# Editing a nanobody against a Clostridiaceae SCP2 domain-containing protein

The target, an SCP2 domain-containing protein from Clostridiaceae: MSDRKTYASGKKFWQVITTMVDFLNADQEENGYIPEDLELKVGYRMDDIGFHHTIVIENGYMKAKEGILEDADVIVKISSQTFHDMNTGKLNPMEALTASLFDFEKGDIGQILLAGNMPTMAYYRRACEKHGIQ

The starting nanobody, numbered sequentially like the target: QVQLVESGGGLVQPRGSLRLSCAASGFPFDDLDMSWYRQAPGKEREMVSTIFWWFGLTNYSDSVKGRFTISRDNAKNTVYLHMNSLKPEDTAVYYCNAPGYKKAPWGQGTQVTVSS

Every structure and every effect on binding described here is a computed prediction, not a measurement.

## The three binding loops

Should we expect G to L at position 100 and Y to N at position 101, both in the binder's CDR3, to change binding?

Yes, for the worse, by prediction. Neither version settles into a reliable position on the target, so contacts cannot explain the drop. The starting sequence remains the working design.

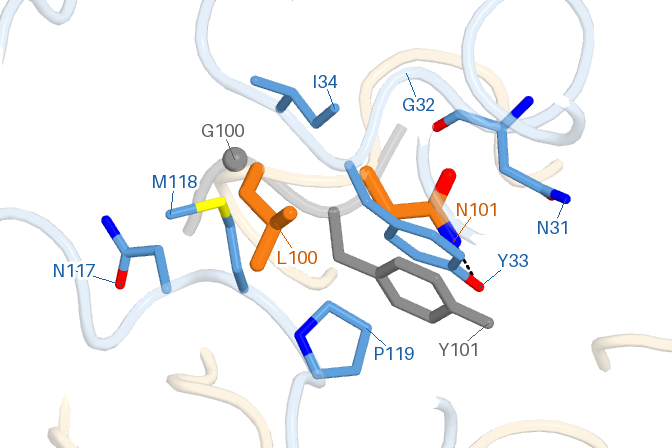
G to L at 100 and Y to N at 101 near target N31, Y33 and N117, with old side chains gray, new ones orange and target residues blue. In every panel, a dashed line is a polar contact in that particular model; the text follows the consensus of the predictions, so the two can differ.

What verdict would you give L to F at position 32 in CDR1 with W to L at position 53 in CDR2?

Unfavourable; predicted binding goes down. The binder's placement is still uncertain, leaving no contacts to interpret, and both edits are dropped.

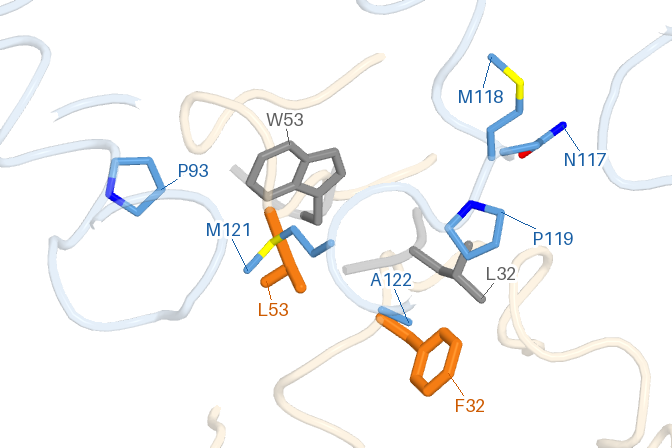
L to F at 32 and W to L at 53 near target P93, M118, P119 and M121.

Do D to N at position 33 in CDR1 and Y to W at position 101 in CDR3 weaken or strengthen the association?

They greatly strengthen it in the model, and a defined interface appears. Binder N33 rests against target N117 and shares a backbone hydrogen bond with it. Binder W101 lies against target Y33 and hydrogen-bonds to the backbone of target N31. Losing a charge and gaining a broad ring with an NH donor may both help. The pair enters the working design.

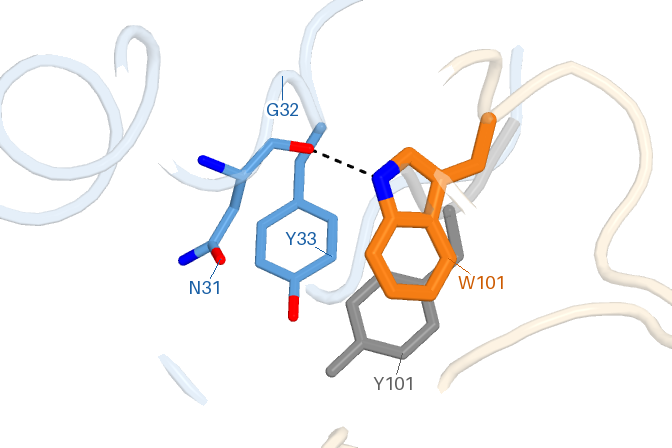
Y to W at 101 beside target N31, G32 and Y33.

Are L to Y at position 32 and K to N at position 103, in CDR3, an improvement over the working design?

No, they are a large predicted step backward. Binder L32 sat against target N117, M118 and P119, while binder K103 touched target N31 and G32 and hydrogen-bonded to the backbone of target E29. The variant has no dependable placement, and either edit could be responsible. Neither is kept.

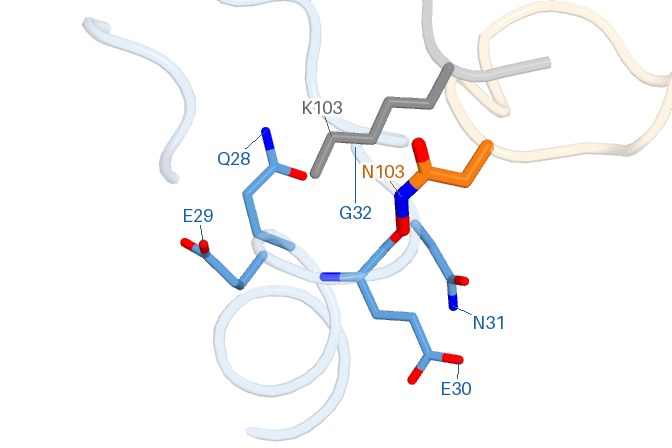
K to N at 103 beside target Q28 through G32.

Would L to Y at position 32, now with K to R at position 102 in CDR3, leave binding intact?

No, predicted binding is far worse, and the defined interface is again lost. Binder K102 had no consistent partner, so suspicion falls on the recurring tyrosine, which may be too bulky for the leucine's place by target M118 and P119. The working design stands.

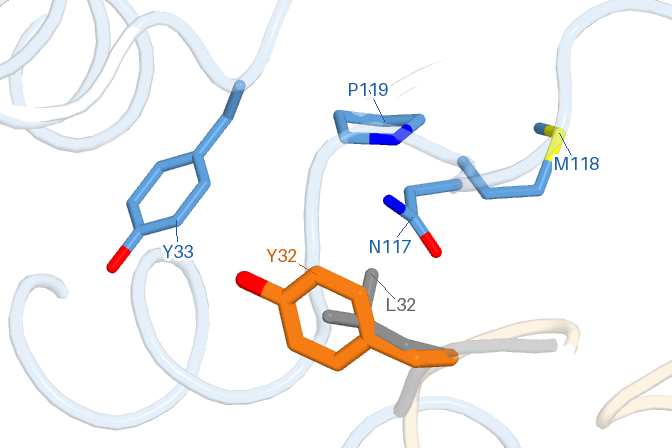
L to Y at 32 beside target Y33, N117, M118 and P119.

## CDR2 and the target's hydrophobic surface

How would you judge W to F at position 54 in CDR2, together with K to R at position 102?

Unfavourably; computed binding falls and the pair is dropped. The smaller ring keeps target M86, P93, I109 and L113 but loses target F102. Binder R102 gains a salt bridge to target E36, which is not enough to lift the pair. Because the interface survives with this arginine, tyrosine looks more clearly at fault in the previous round.

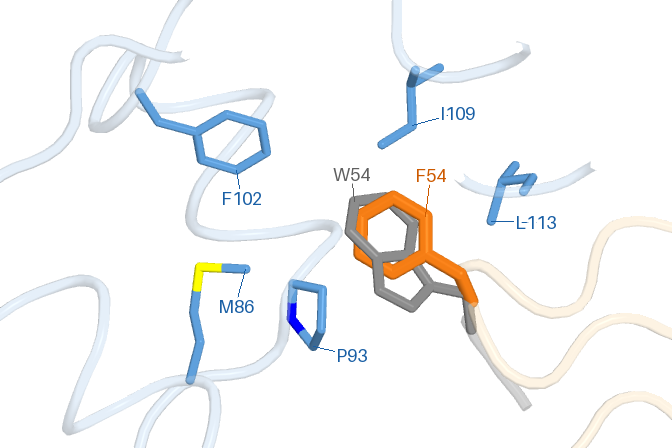
W to F at 54 among target M86, P93, F102, I109 and L113.

Does W to F at position 54 weaken or strengthen the association when paired with D to S at position 31 in CDR1?

The pair is predicted to strengthen it and is carried forward. Binder S31 keeps the aspartate's contacts with target P119 and M121 and its hydrogen bond to the target A122 backbone. Binder F54 now meets target P93, M94 and L113, binder F55 loses target M94, and binder D30 gains a salt bridge to target R125. Since F54 also appeared in a losing pair, serine may be the helpful part, perhaps by removing a charge beside nonpolar residues.

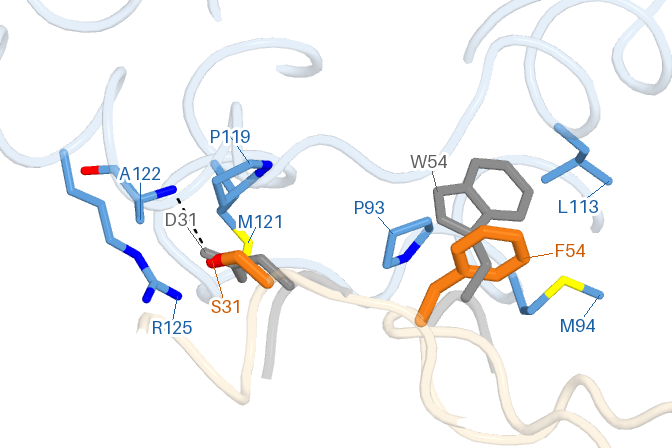
D to S at 31 and W to F at 54 near target P93, M94, L113, P119, M121 and A122.

Do F to N at position 52 and W to Y at position 53, both in CDR2, improve on the working design?

Yes, they are a predicted improvement, and both are kept. Binder N52 still touches target L113, and binder Y53 keeps target M121 while giving up target P93. Next door, binder F54 trades target M94 for M86, N87 and M121. The smaller neighbours may let that ring settle more fully into the surface.

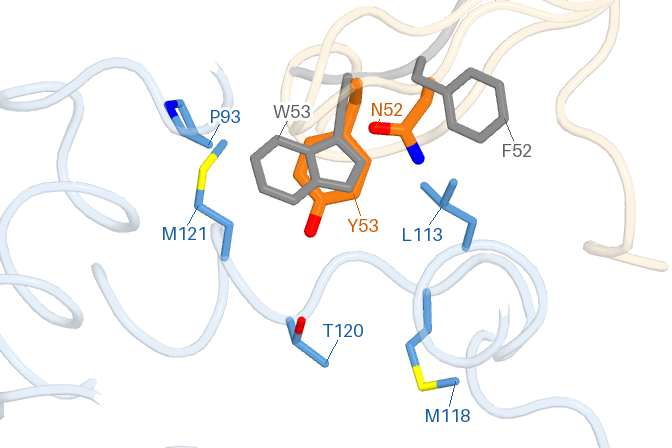
F to N at 52 and W to Y at 53 near target P93, L113, M118 and M121.

## Around the target's N117 to R125 stretch

Should D to E at position 30 in CDR1 and G to V at position 100 leave binding intact, or change it?

They change it, much for the worse in the model, and are discarded. Binder E30 preserves the salt bridge to target R125. Binder V100 meets target P35 and N117, where glycine only grazed P35. However, binder P28 and S31 lose their close fit to target A122, and binder L32 leaves target N117, suggesting that CDR1 has been displaced.

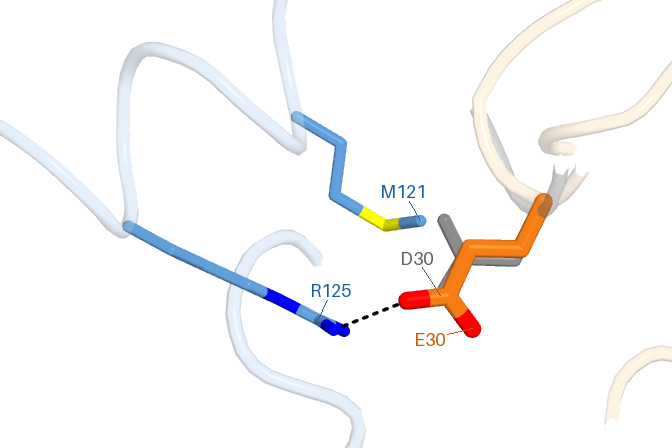
D to E at 30 beside target M121 and R125.

What is your verdict on D to E at position 30 with G to A at position 100?

Very unfavourable; predicted binding drops sharply, so neither stays. The salt bridge persists and binder A100 touches target N117. Despite new backbone hydrogen bonds elsewhere, binder P28 loses target P119 and A122, and binder L32 again loses target N117. Position 100 may tolerate no side chain, or the longer acid shared by both rounds may shift CDR1.

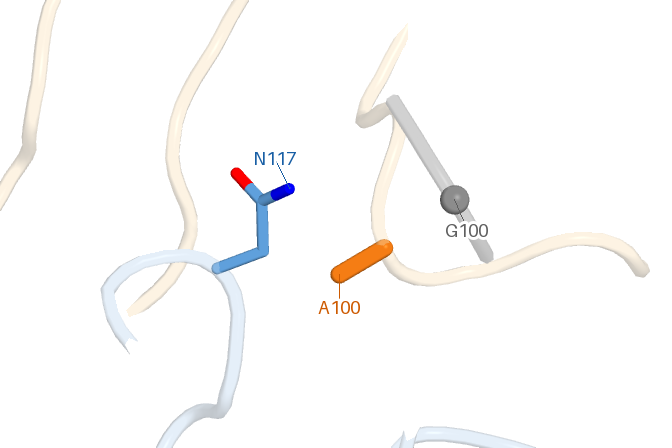
G to A at 100 beside target N117, with the old binder laid onto the new pose.

Do Y to R at position 53 and P to D at position 99, in CDR3, tighten or loosen the association?

They loosen it, as modelled, and are dropped. Binder R53 exchanges the ring's contact with target M121 for a hydrogen bond to the target M118 backbone. Binder D99 keeps proline's backbone hydrogen bond to target N117. Binder F54 loses target N87, and binder S31 fits less closely against target A122. A ring probably suits the methionine better than a charged chain, though losing proline's rigidity could also matter.

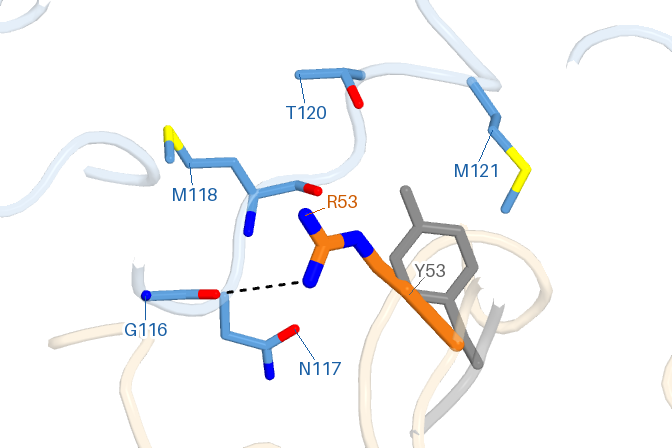
Y to R at 53 beside target G116, N117, M118, T120 and M121.

Is the variant with S to D at position 31 and W to F at position 101 an improvement?

No, it is a large step backward in predicted binding and is set aside. Binder D31 retains serine's contacts, but the neighbouring D30 loses its salt bridge to target R125, a bridge also absent when position 31 was last aspartate. Binder F101 still lies against target Y33, but its ring has no donor for the target N31 backbone. Both losses plausibly contribute.

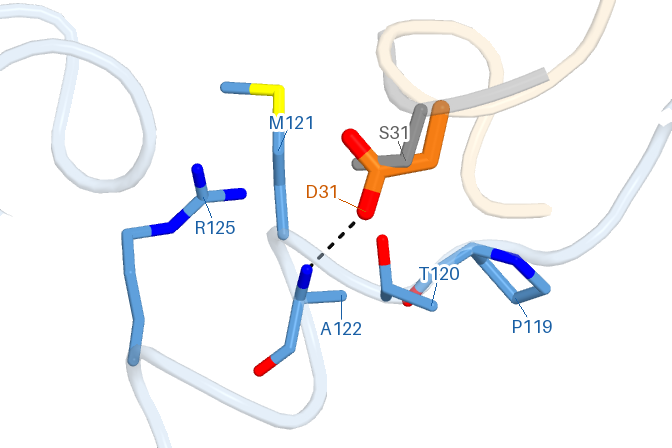
S to D at 31 beside target P119 through A122 and R125.

Would you expect S to Y at position 31 and L to Q at position 32 to alter binding?

Yes, greatly for the worse by prediction, and neither is retained. Binder Y31 keeps serine's contacts and adds a hydrogen bond to target R125, but binder D30 loses its salt bridge to that arginine. Binder Q32 holds only target N117, giving up M118 and P119. A polar amide seems a poor substitute for leucine against those nonpolar residues.

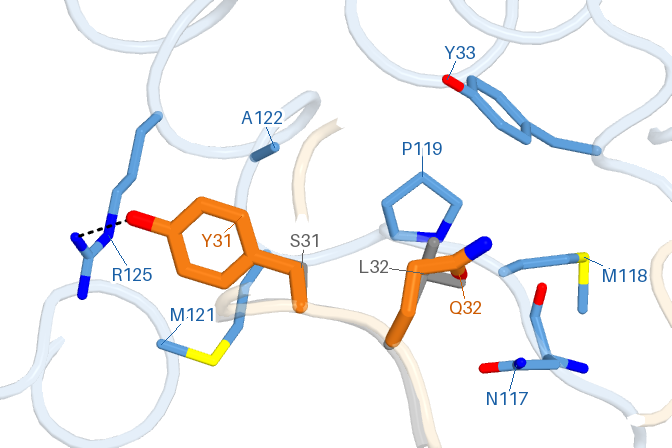
S to Y at 31 and L to Q at 32 near target N117, M118, P119, M121, A122 and R125.

## The CDR2 rings and the flanking loops

What verdict fits Y to F at position 53 with F to W at position 54?

Unfavourable; modelled binding declines and the working design stays. Binder F53 keeps target M121, but binder W54 retains only target P93, losing M86, N87 and M121. Binder F55 also loses target F102, and binder L57 loses target L113. The larger ring may not fit the site phenylalanine has adopted, although the missing hydroxyl at 53 is not tested separately.

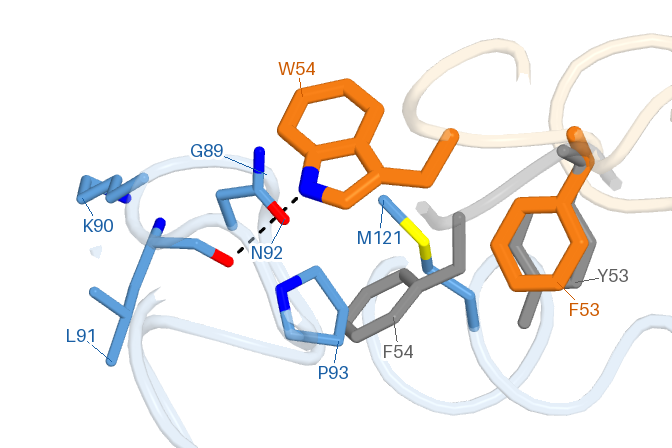
Y to F at 53 and F to W at 54 near target G89 through P93 and M121, with the old binder laid onto the new pose.

Do F to V at position 55 in CDR2 and W to K at position 101 strengthen or weaken the association?

They weaken it greatly in the prediction and are dropped. Binder F55 spanned target P93, M94, F102 and I109, whereas valine reaches only M94. Binder K101 stays against target Y33 but loses the hydrogen bond to the target N31 backbone. A new salt bridge from binder K102 to target E36 does not appear to make up for the two lost rings.

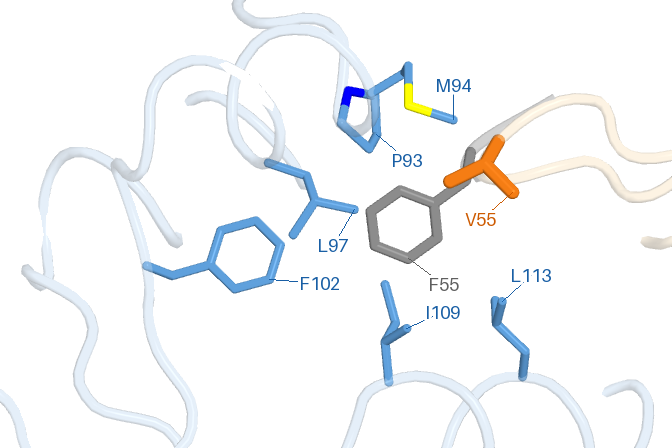
F to V at 55 among target P93, M94, L97, F102, I109 and L113.

Do S to G at position 31 and Y to R at position 53 better the working design?

No, predicted binding falls a long way, so both are discarded. Binder G31 only skims target N117, M118 and P119, losing serine's hold on target M121 and A122. Binder R53 again swaps target M121 for the M118 backbone, and binder F54 again loses target N87. The drop exceeds that of the earlier arginine round, suggesting that position 31 needs a side chain.

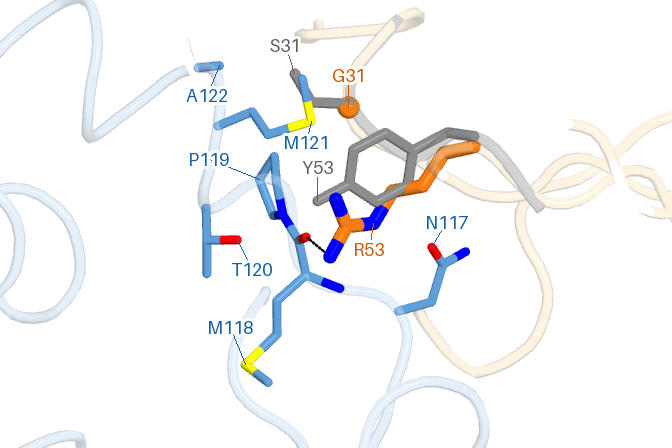
S to G at 31 and Y to R at 53 beside target N117 through A122.

Should N to Q at position 33 and F to V at position 54 preserve binding, or change it?

They change it, with a large predicted loss, and are not kept. Binder Q33 engages target N117 just as asparagine did. Binder V54 keeps target P93 but loses M86, N87 and M121, and binder L57 loses target M94. The contacts point to valine being too short to fill the ring's place.

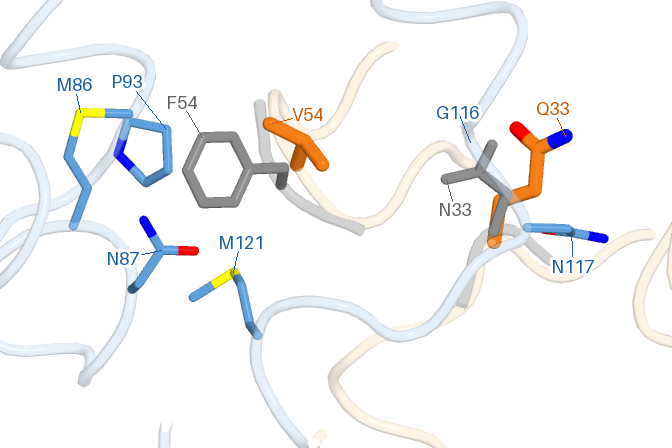
N to Q at 33 and F to V at 54 near target M86, N87, P93, N117 and M121.

How do you rate S to A at position 31 with A to L at position 98 in CDR3?

Very unfavourably; computed binding goes far down, and neither is adopted. Binder A31 keeps target P119 and M121 but, lacking a hydroxyl, loses A122 and the hydrogen bond there. Binder L98 only brushes target N117, as alanine did. Binder W101 switches its backbone partner from target N31 to N117, and binder K103 loses its bond to the target E30 backbone, so the added bulk may be rearranging CDR3.

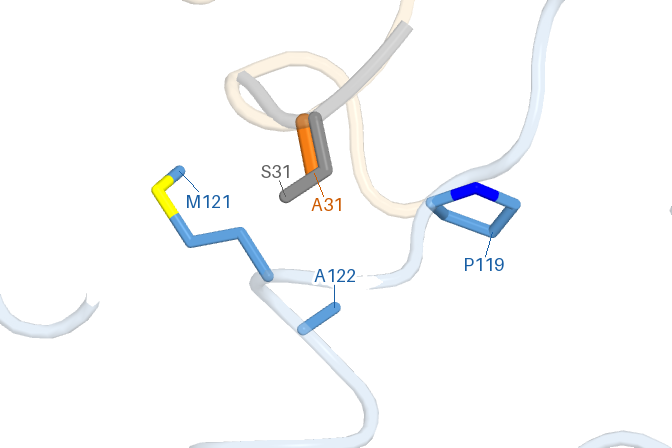
S to A at 31 beside target P119, M121 and A122.

## The whole interface

The best design overall comes from the eighth round: QVQLVESGGGLVQPRGSLRLSCAASGFPFDSLNMSWYRQAPGKEREMVSTINYFFGLTNYSDSVKGRFTISRDNAKNTVYLHMNSLKPEDTAVYYCNAPGWKKAPWGQGTQVTVSS

It differs from the start by S31, N33, N52, Y53, F54 and W101. Its predicted binding is far better, and its interface is modelled with confidence.

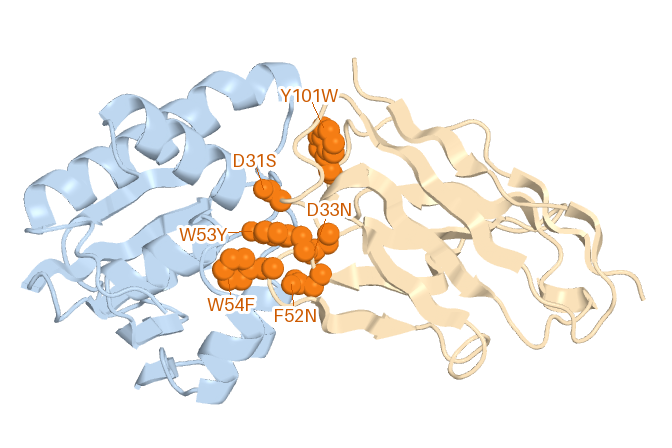
The final complex, with the target pale blue, the binder pale orange and side chains that differ from the start as orange spheres.

Because the edits came in pairs, preferences at single positions are inferences. In CDR1, the predictions favor D30 facing target R125, a small, uncharged hydrogen-bonding S31 at target A122, and aliphatic L32 against target M118 and P119. Binder N33 and P99 hold target N117 through backbone hydrogen bonds.

In CDR2, they favor a compact N52 followed by three rings: Y53 on target M121, F54 among target M86, N87, P93 and M121, and F55 across target P93, M94, F102 and I109. Binder L57 extends this hydrophobic cover to target L113. In CDR3, they favor G100, a W101 that both lies against target Y33 and bonds to the target N31 backbone, and a long K103 reaching the backbone of target E29 and E30.

The predictions argue against rings or a polar amide at binder position 32, replacing the serine at 31, arginine at 53, valine at 54 or 55, losing the tryptophan at 101, and added bulk at 30, 98 or 100. Extra bonds to target E36 or the M118 backbone appear only in variants predicted to bind less well, so they seem a poor trade for the close fit of these loops.